Interviewer: What surface does this minibinder cover on the Helicobacter chaperone NapD?

Target: MNISSIIIKADSSAWESLLQEIPQIPHVEIALHQKDRGIMIATIEAENTQQELEALKKIQVLKGVFSAEMHLTYSEGDLKNCKLDMQKIAKLIDTTPAELMKYGGDIKNFIK

Starting binder: SNLAEEARKAFERIMEKYARLILRQIRKERKKGKLRGKSERKFYLALLKNFINLRKSMREVLRELFGIDIQ

In silico complex, binder last:
């Protein structure tokens, strides 16, 4: 499973059409949009990279879309070898933002 | 409507999607049983760090593109 955040820049004159068409693309949801700025943020949740890229391409070719770019991606199964500052991470765990706790409940549920 | 409130709600929904997938990854690795003790803790801390970095990056996008600061 992959999830990506997509920054979409689009023609304001096509806004209503795009709001109807973009969510019809498999794996795609619109999260935020502002017509006056011509910007949308969408998410793609797909089983693999191929489905993710196919969805992105379908957004890019829509009439009125100037650009659509992946910004943030998380892929399940990717284990990164990171150098960890254990003191900094312990502090971050103690001050973990409320939105992380909202999804999985308490942070203890996340770690256990 | 209030753009700042809409952006905050969208931010929370996006972060919840990432968190849900990260939690699924944690459950999947726990079922395998290969990570124990210190290695398991390091794995969870790495995923938490990834989530905090994703949150930070999305906050920056909202600030740069929408002019909205999320706390």
């Amino acid at each position: 499973m992959n999830i990506s955040s997509i920054i979409i820049k689009a023609d304001s004159s096509a806004w209503e059409s795009l709001l109807q068409e973009i969510p019809q693309i498999p794996h795609v949801e619109i999260a935020l949009h502002q017509k006056d700025r011509g910007i949308m943020i969408a998410t793609i949740e797909a089983e693999n990279t191929q489905q993710e890229l196919e969805a992105l391409k379908k957004i890019q070719v829509l009439k009125g879309v100037f650009s659509a770019e992946m910004h943030l991606t998380y892929s399940e199964g990717d284990l990164k070898n990171c150098k960890l500052d254990m003191q900094k991470i312990a502090k971050l765990i103690d001050t973990t933002p409320a939105e992380l706790m909202k999804y999985g409940g308490d942070i203890k549920n996340f770690i256990k | 409507s209030n753009l700042a409130e809409e952006a905050r709600k969208a931010f929370e929904r996006i972060m919840e999607k990432y968190a849900r997938l990260i939690l699924r990854q944690i459950r999947k690795e726990r079922k395998k049983g290969k990570l124990r003790g210190k290695s398991e803790r390091k794995f969870y801390l790495a995923l938490l760090k990834n989530f905090i970095n994703l949150r930070k990056s999305m906050r920056e996008v909202l600030r740069e593109l929408f002019g909205i600061d999320i706390q």

Designer: Its two helices lie across the target's strands and neighboring helices. Every structure and outcome here is a computed prediction, with nothing measured experimentally.

Interviewer: Take the best design so far as the reference, beginning with this one. What do binder substitutions A19V and L45W do?

Designer: A19, in the first helix, touches target Y103; L45, in the second, touches target M86, I89 and I93. The pair is predicted to be harmful. Valine loses Y103 and tryptophan loses M86, suggesting the added bulk fits poorly.

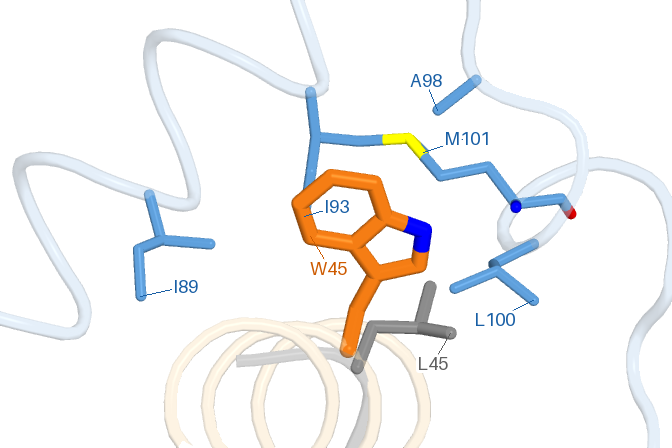
L45W near target I89 and I93, with the old binder overlaid on the new pose: old side chain gray, new orange, target residues blue. Each close-up shows one of several predicted models, with close polar atoms joined by dashes; some don't hold up in repeat predictions, and the text doesn't count them.

Interviewer: What about Q25D with L45D?

Designer: Q25 contacts target E76 and the G77 backbone, while L45 has those same hydrophobic partners. The design ranks about the same and is not kept. The pose shifts and D45 disengages. D25 hydrogen-bonds to target Y74, perhaps offsetting repulsion from E76.

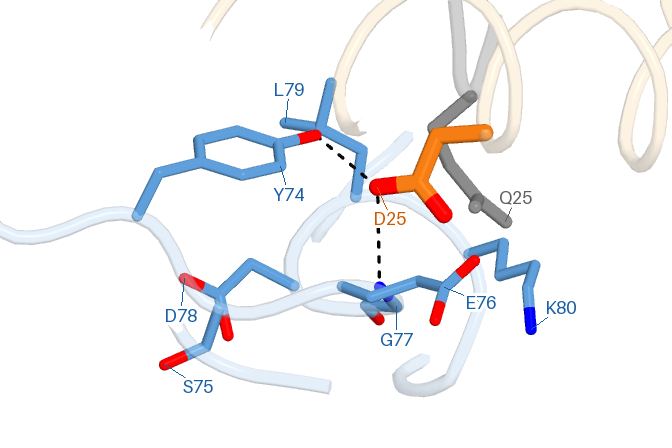
Q25D near target Y74, E76 and G77.

Interviewer: And K34G with N50I?

Designer: Loop residue K34 has no lasting contact; N50 rests against target Y74. This design ranks higher and becomes the reference. I50 still meets Y74 in a shifted pose. A hydrophobic side chain may suit that ring better, though glycine's flexibility could also contribute.

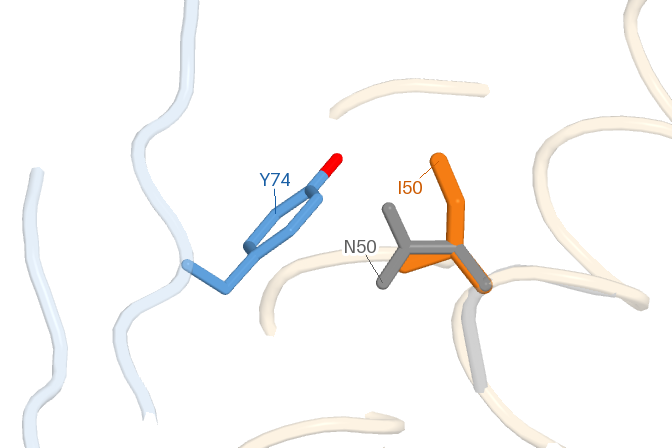
N50I beside target Y74, with the old binder overlaid on the new pose.

Interviewer: How do L21Q and Q25I fare?

Designer: L21 sits among target M1, N2, Y74 and E76; Q25 only grazes Y74, E76 and G77. The predicted effect is strongly negative. Q21 hydrogen-bonds to the target's M1 backbone and I25 meets Y74 and E76, but binder Y18 loses a hydrogen bond. Burying a polar group at 21 may be costly.

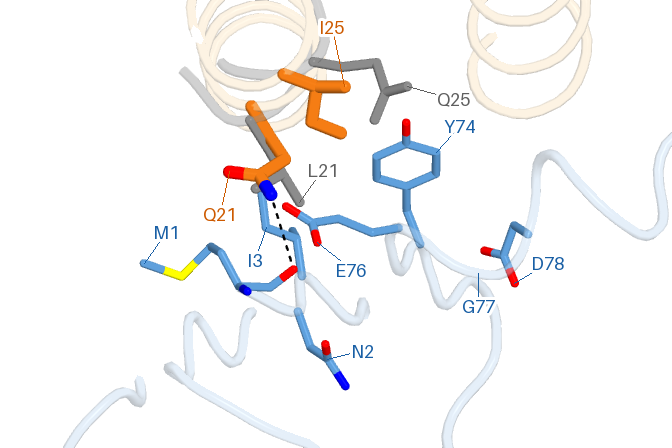
L21Q and Q25I near target M1, Y74 and E76.

Interviewer: What about Q25L with L47F?

Designer: Both original residues brush target Y74. This is a much poorer predicted binder. The pose shifts, with L25 against target L79 and F47 skimming it, while binder K17, Y18 and L21 lose contacts. The new side chains may pull the first helix out of position.

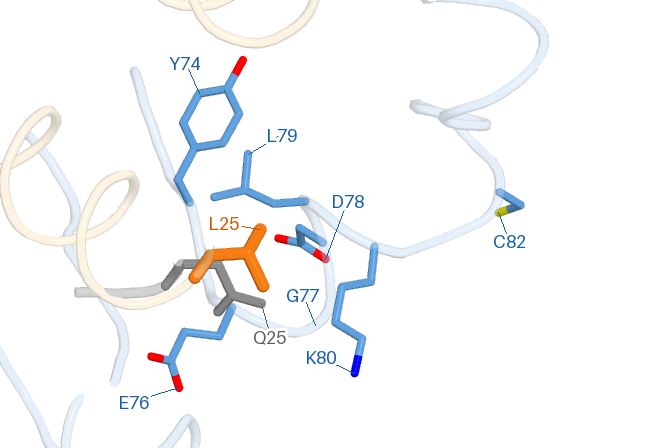
Q25L near target Y74, E76 and L79.

Interviewer: And L21S with I68M?

Designer: L21 occupies the site beside target M1 and Y74; loop residue I68 grazes target Q34. The pair is predicted to diminish binding sharply. S21 hydrogen-bonds to target E76 but loses M1 and N2, while M68 still grazes Q34. Serine probably leaves its site underfilled.

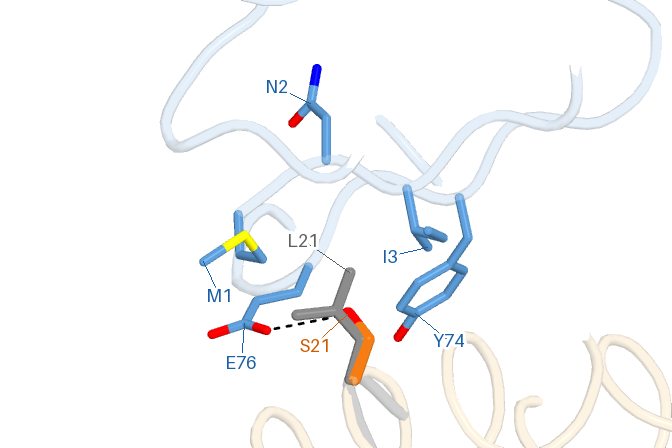
L21S near target M1, Y74 and E76.

Interviewer: What happens with I14E and Q25Y?

Designer: I14 lies on target strand residues A31 and T43, and Q25 is loosely engaged near Y74. The design ranks far lower, with no reliable placement of the binder. Burying a charge at 14 is a plausible cause.

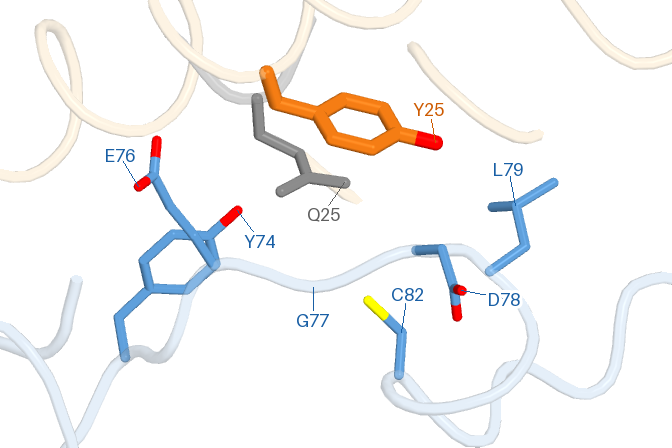
Q25Y near target Y74 and E76, with the variant overlaid on the earlier pose.

Interviewer: And A7S with K28L?

Designer: A7 brushes target L32, while K28 forms a salt bridge with target E76. The predicted effect is negative. S7 keeps its light contact, but L28 cannot pair with the acid, which may explain the decline.

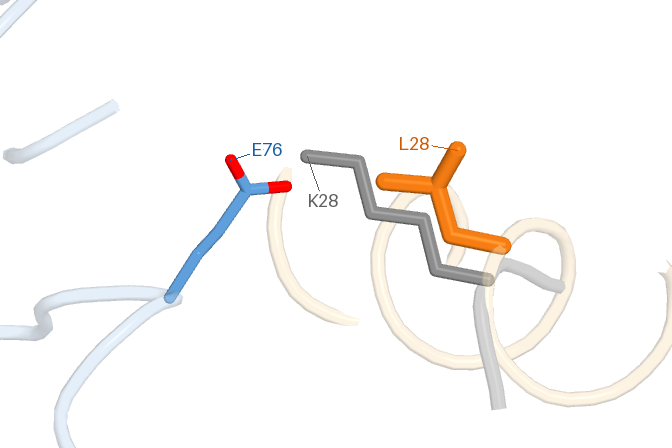
K28L beside target E76.

Interviewer: What do I22S and F43I do?

Designer: I22 leans on target Y74, and F43 on target L79 and L84. Together the substitutions are predicted to be very harmful. The bound arrangement becomes uncertain, possibly because both helices give up hydrophobic surface.

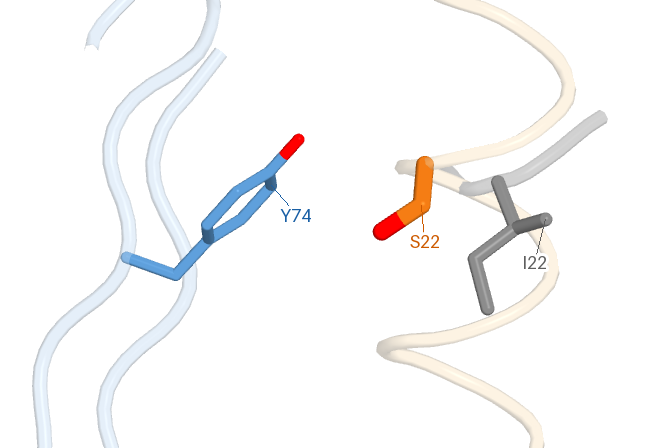
I22S beside target Y74.

Interviewer: How about Y18N with I50Y?

Designer: Y18 nestles against target I3, L72 and Y74, hydrogen-bonding to S5 and the backbones of S5 and L72. I50 also meets Y74. This is a far poorer predicted binder, without a dependable pose. Asparagine probably cannot match tyrosine's reach, and Y50 may crowd the site.

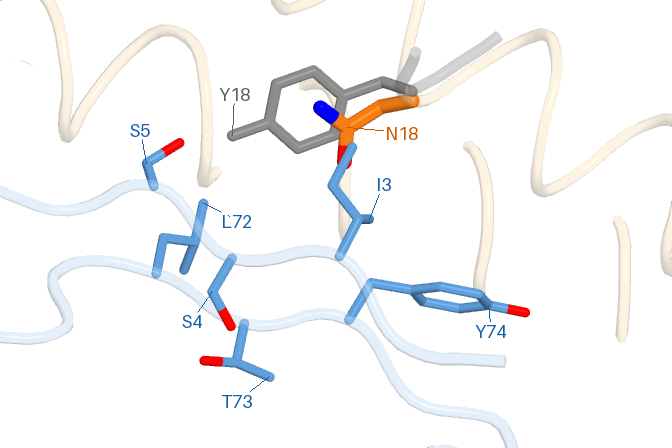
Y18N near target I3, S5, L72 and Y74.

Interviewer: And A10G with I14R?

Designer: A10 contacts target L32, next to where I14 covers target A31 and T43. The design ranks much lower, and its position on the target is unresolved. Glycine may loosen the helix, while arginine seems too long and charged for this patch.

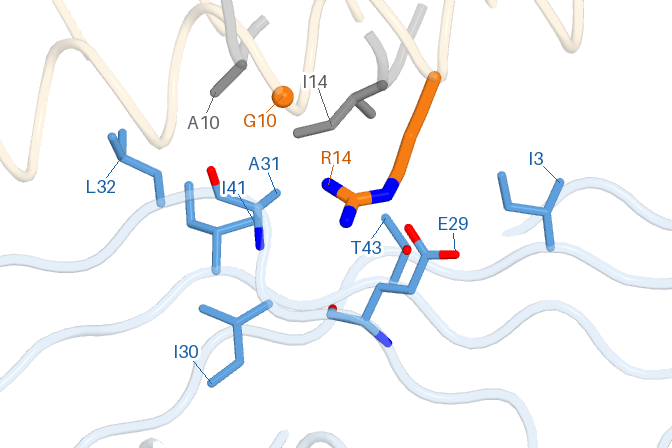
I14R and A10G near target A31, L32 and T43, with the variant overlaid on the earlier pose.

Interviewer: What about R24K with Y44R?

Designer: R24 touches target M1 and pairs with E76; Y44 touches target I107. The substitutions are predicted to be harmless, and the reference stays. K24 preserves the salt bridge, while R44 has no lasting partner, suggesting the I107 contact is dispensable here.

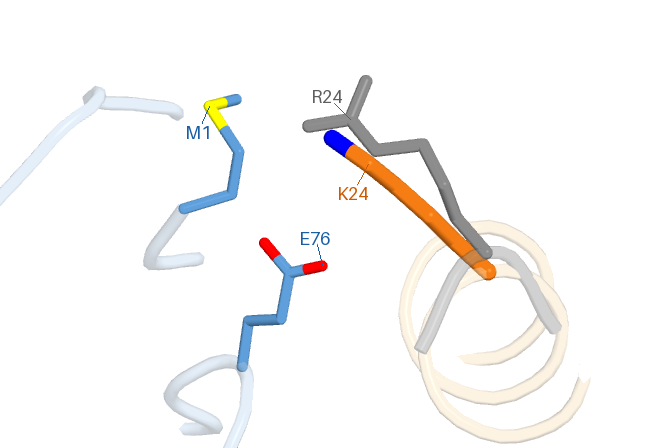
R24K near target M1 and E76.

Interviewer: How do I14L and L54M fare?

Designer: I14 covers target A31 and T43; L54 rests on target L72. They are predicted to diminish binding greatly. L14 keeps T43 but loses A31, whereas M54 keeps L72 and adds Y74. Isoleucine's branching may matter, although these modest changes hardly explain so large a drop.

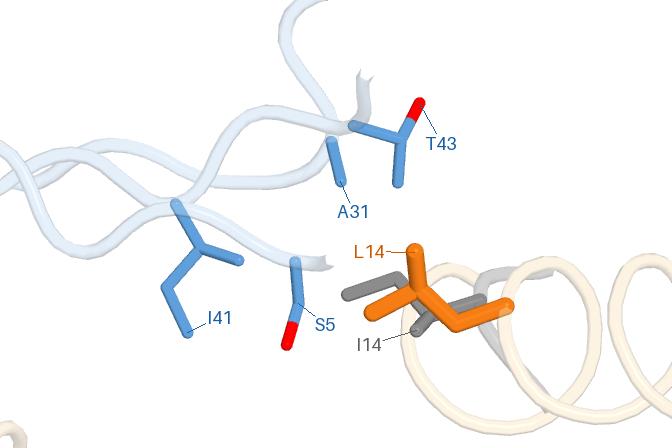
I14L near target A31 and T43.

Interviewer: And L21N with Q25Y?

Designer: L21 contacts target M1, N2, Y74 and E76, with Q25 skimming the latter two. The design ranks lower. N21 hydrogen-bonds to target E45 but loses M1 and N2, and Y25 reaches target E76, L79 and K80. These gains apparently cannot replace leucine's fit.

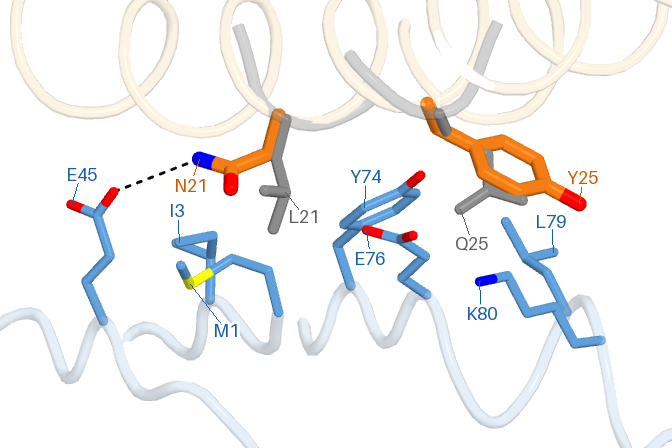
L21N and Q25Y near target E45, Y74, E76 and L79.

Interviewer: What happens with R13E and L48T?

Designer: R13 hydrogen-bonds to the target's A31 backbone, and L48 contacts target I107. The predicted effect is neutral, so neither is kept. E13 disengages and T48 only brushes target G104 and I107. Contacts gained elsewhere may compensate.

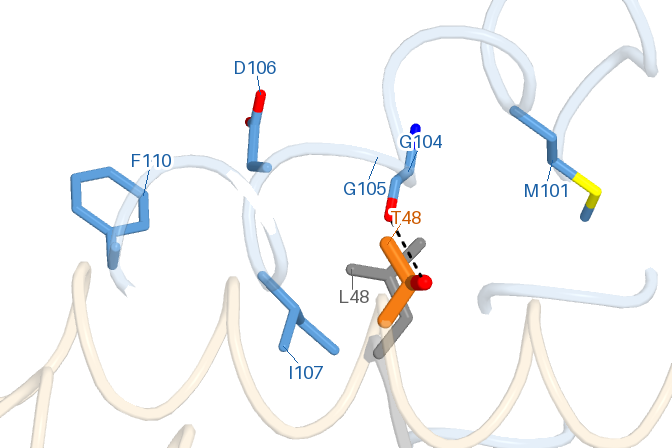
L48T near target G104 and I107.

Interviewer: And Q25S with L47G?

Designer: Q25 grazes target Y74, E76 and G77, and L47 grazes Y74. The pair is predicted to boost binding and is carried forward. In a shifted pose, S25 hydrogen-bonds to target Y74 and contacts L79, which G47 lightly touches. Binder I26 also gains L79. Smaller side chains may let the helices settle closer, but neither substitution can be credited alone.

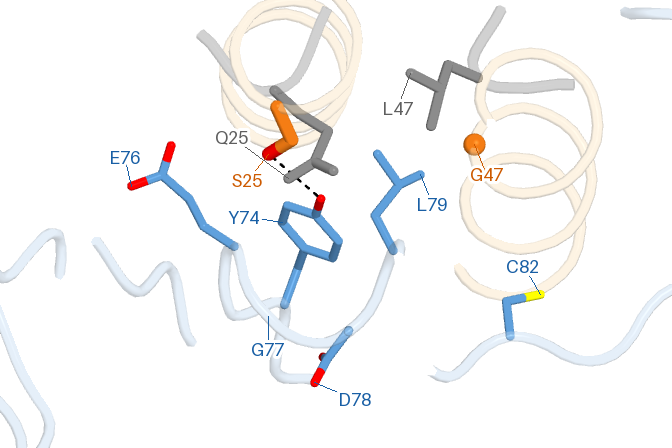
Q25S and L47G near target Y74 and L79.

Interviewer: Which design is best overall?

Designer: The one carrying Q25S, K34G, L47G and N50I. It ranks far above the start, with a confidently predicted interface.

Final binder: SNLAEEARKAFERIMEKYARLILRSIRKERKKGGLRGKSERKFYLAGLKIFINLRKSMREVLRELFGIDIQ

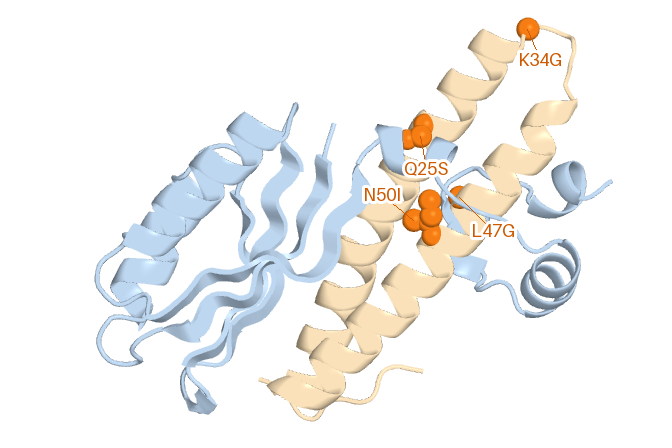
The final complex, with the target pale blue, the binder pale orange and side chains differing from the start as orange spheres.

Interviewer: What does this target want from a binder?

Designer: Substitutions come in pairs, so individual preferences are inferences. The predictions favor a first helix anchored on the strands: isoleucine at 14 over target A31 and T43, tyrosine at 18 hydrogen-bonding to target S5 and L72, and leucine at 21 beside target M1. They favor hydrophobic binder residues at 21, 22 and 50 around target Y74, phenylalanine at 43 against target L79, and positive charges at 24 and 28 facing target E76.

A small polar residue at binder position 25 works well alongside glycine at 47, while 13, 44, 45 and 48 tolerate some change. The predictions argue against charging or reshaping 14, shrinking 18 or 22, making 21 polar, or placing bulky hydrophobic residues at 25.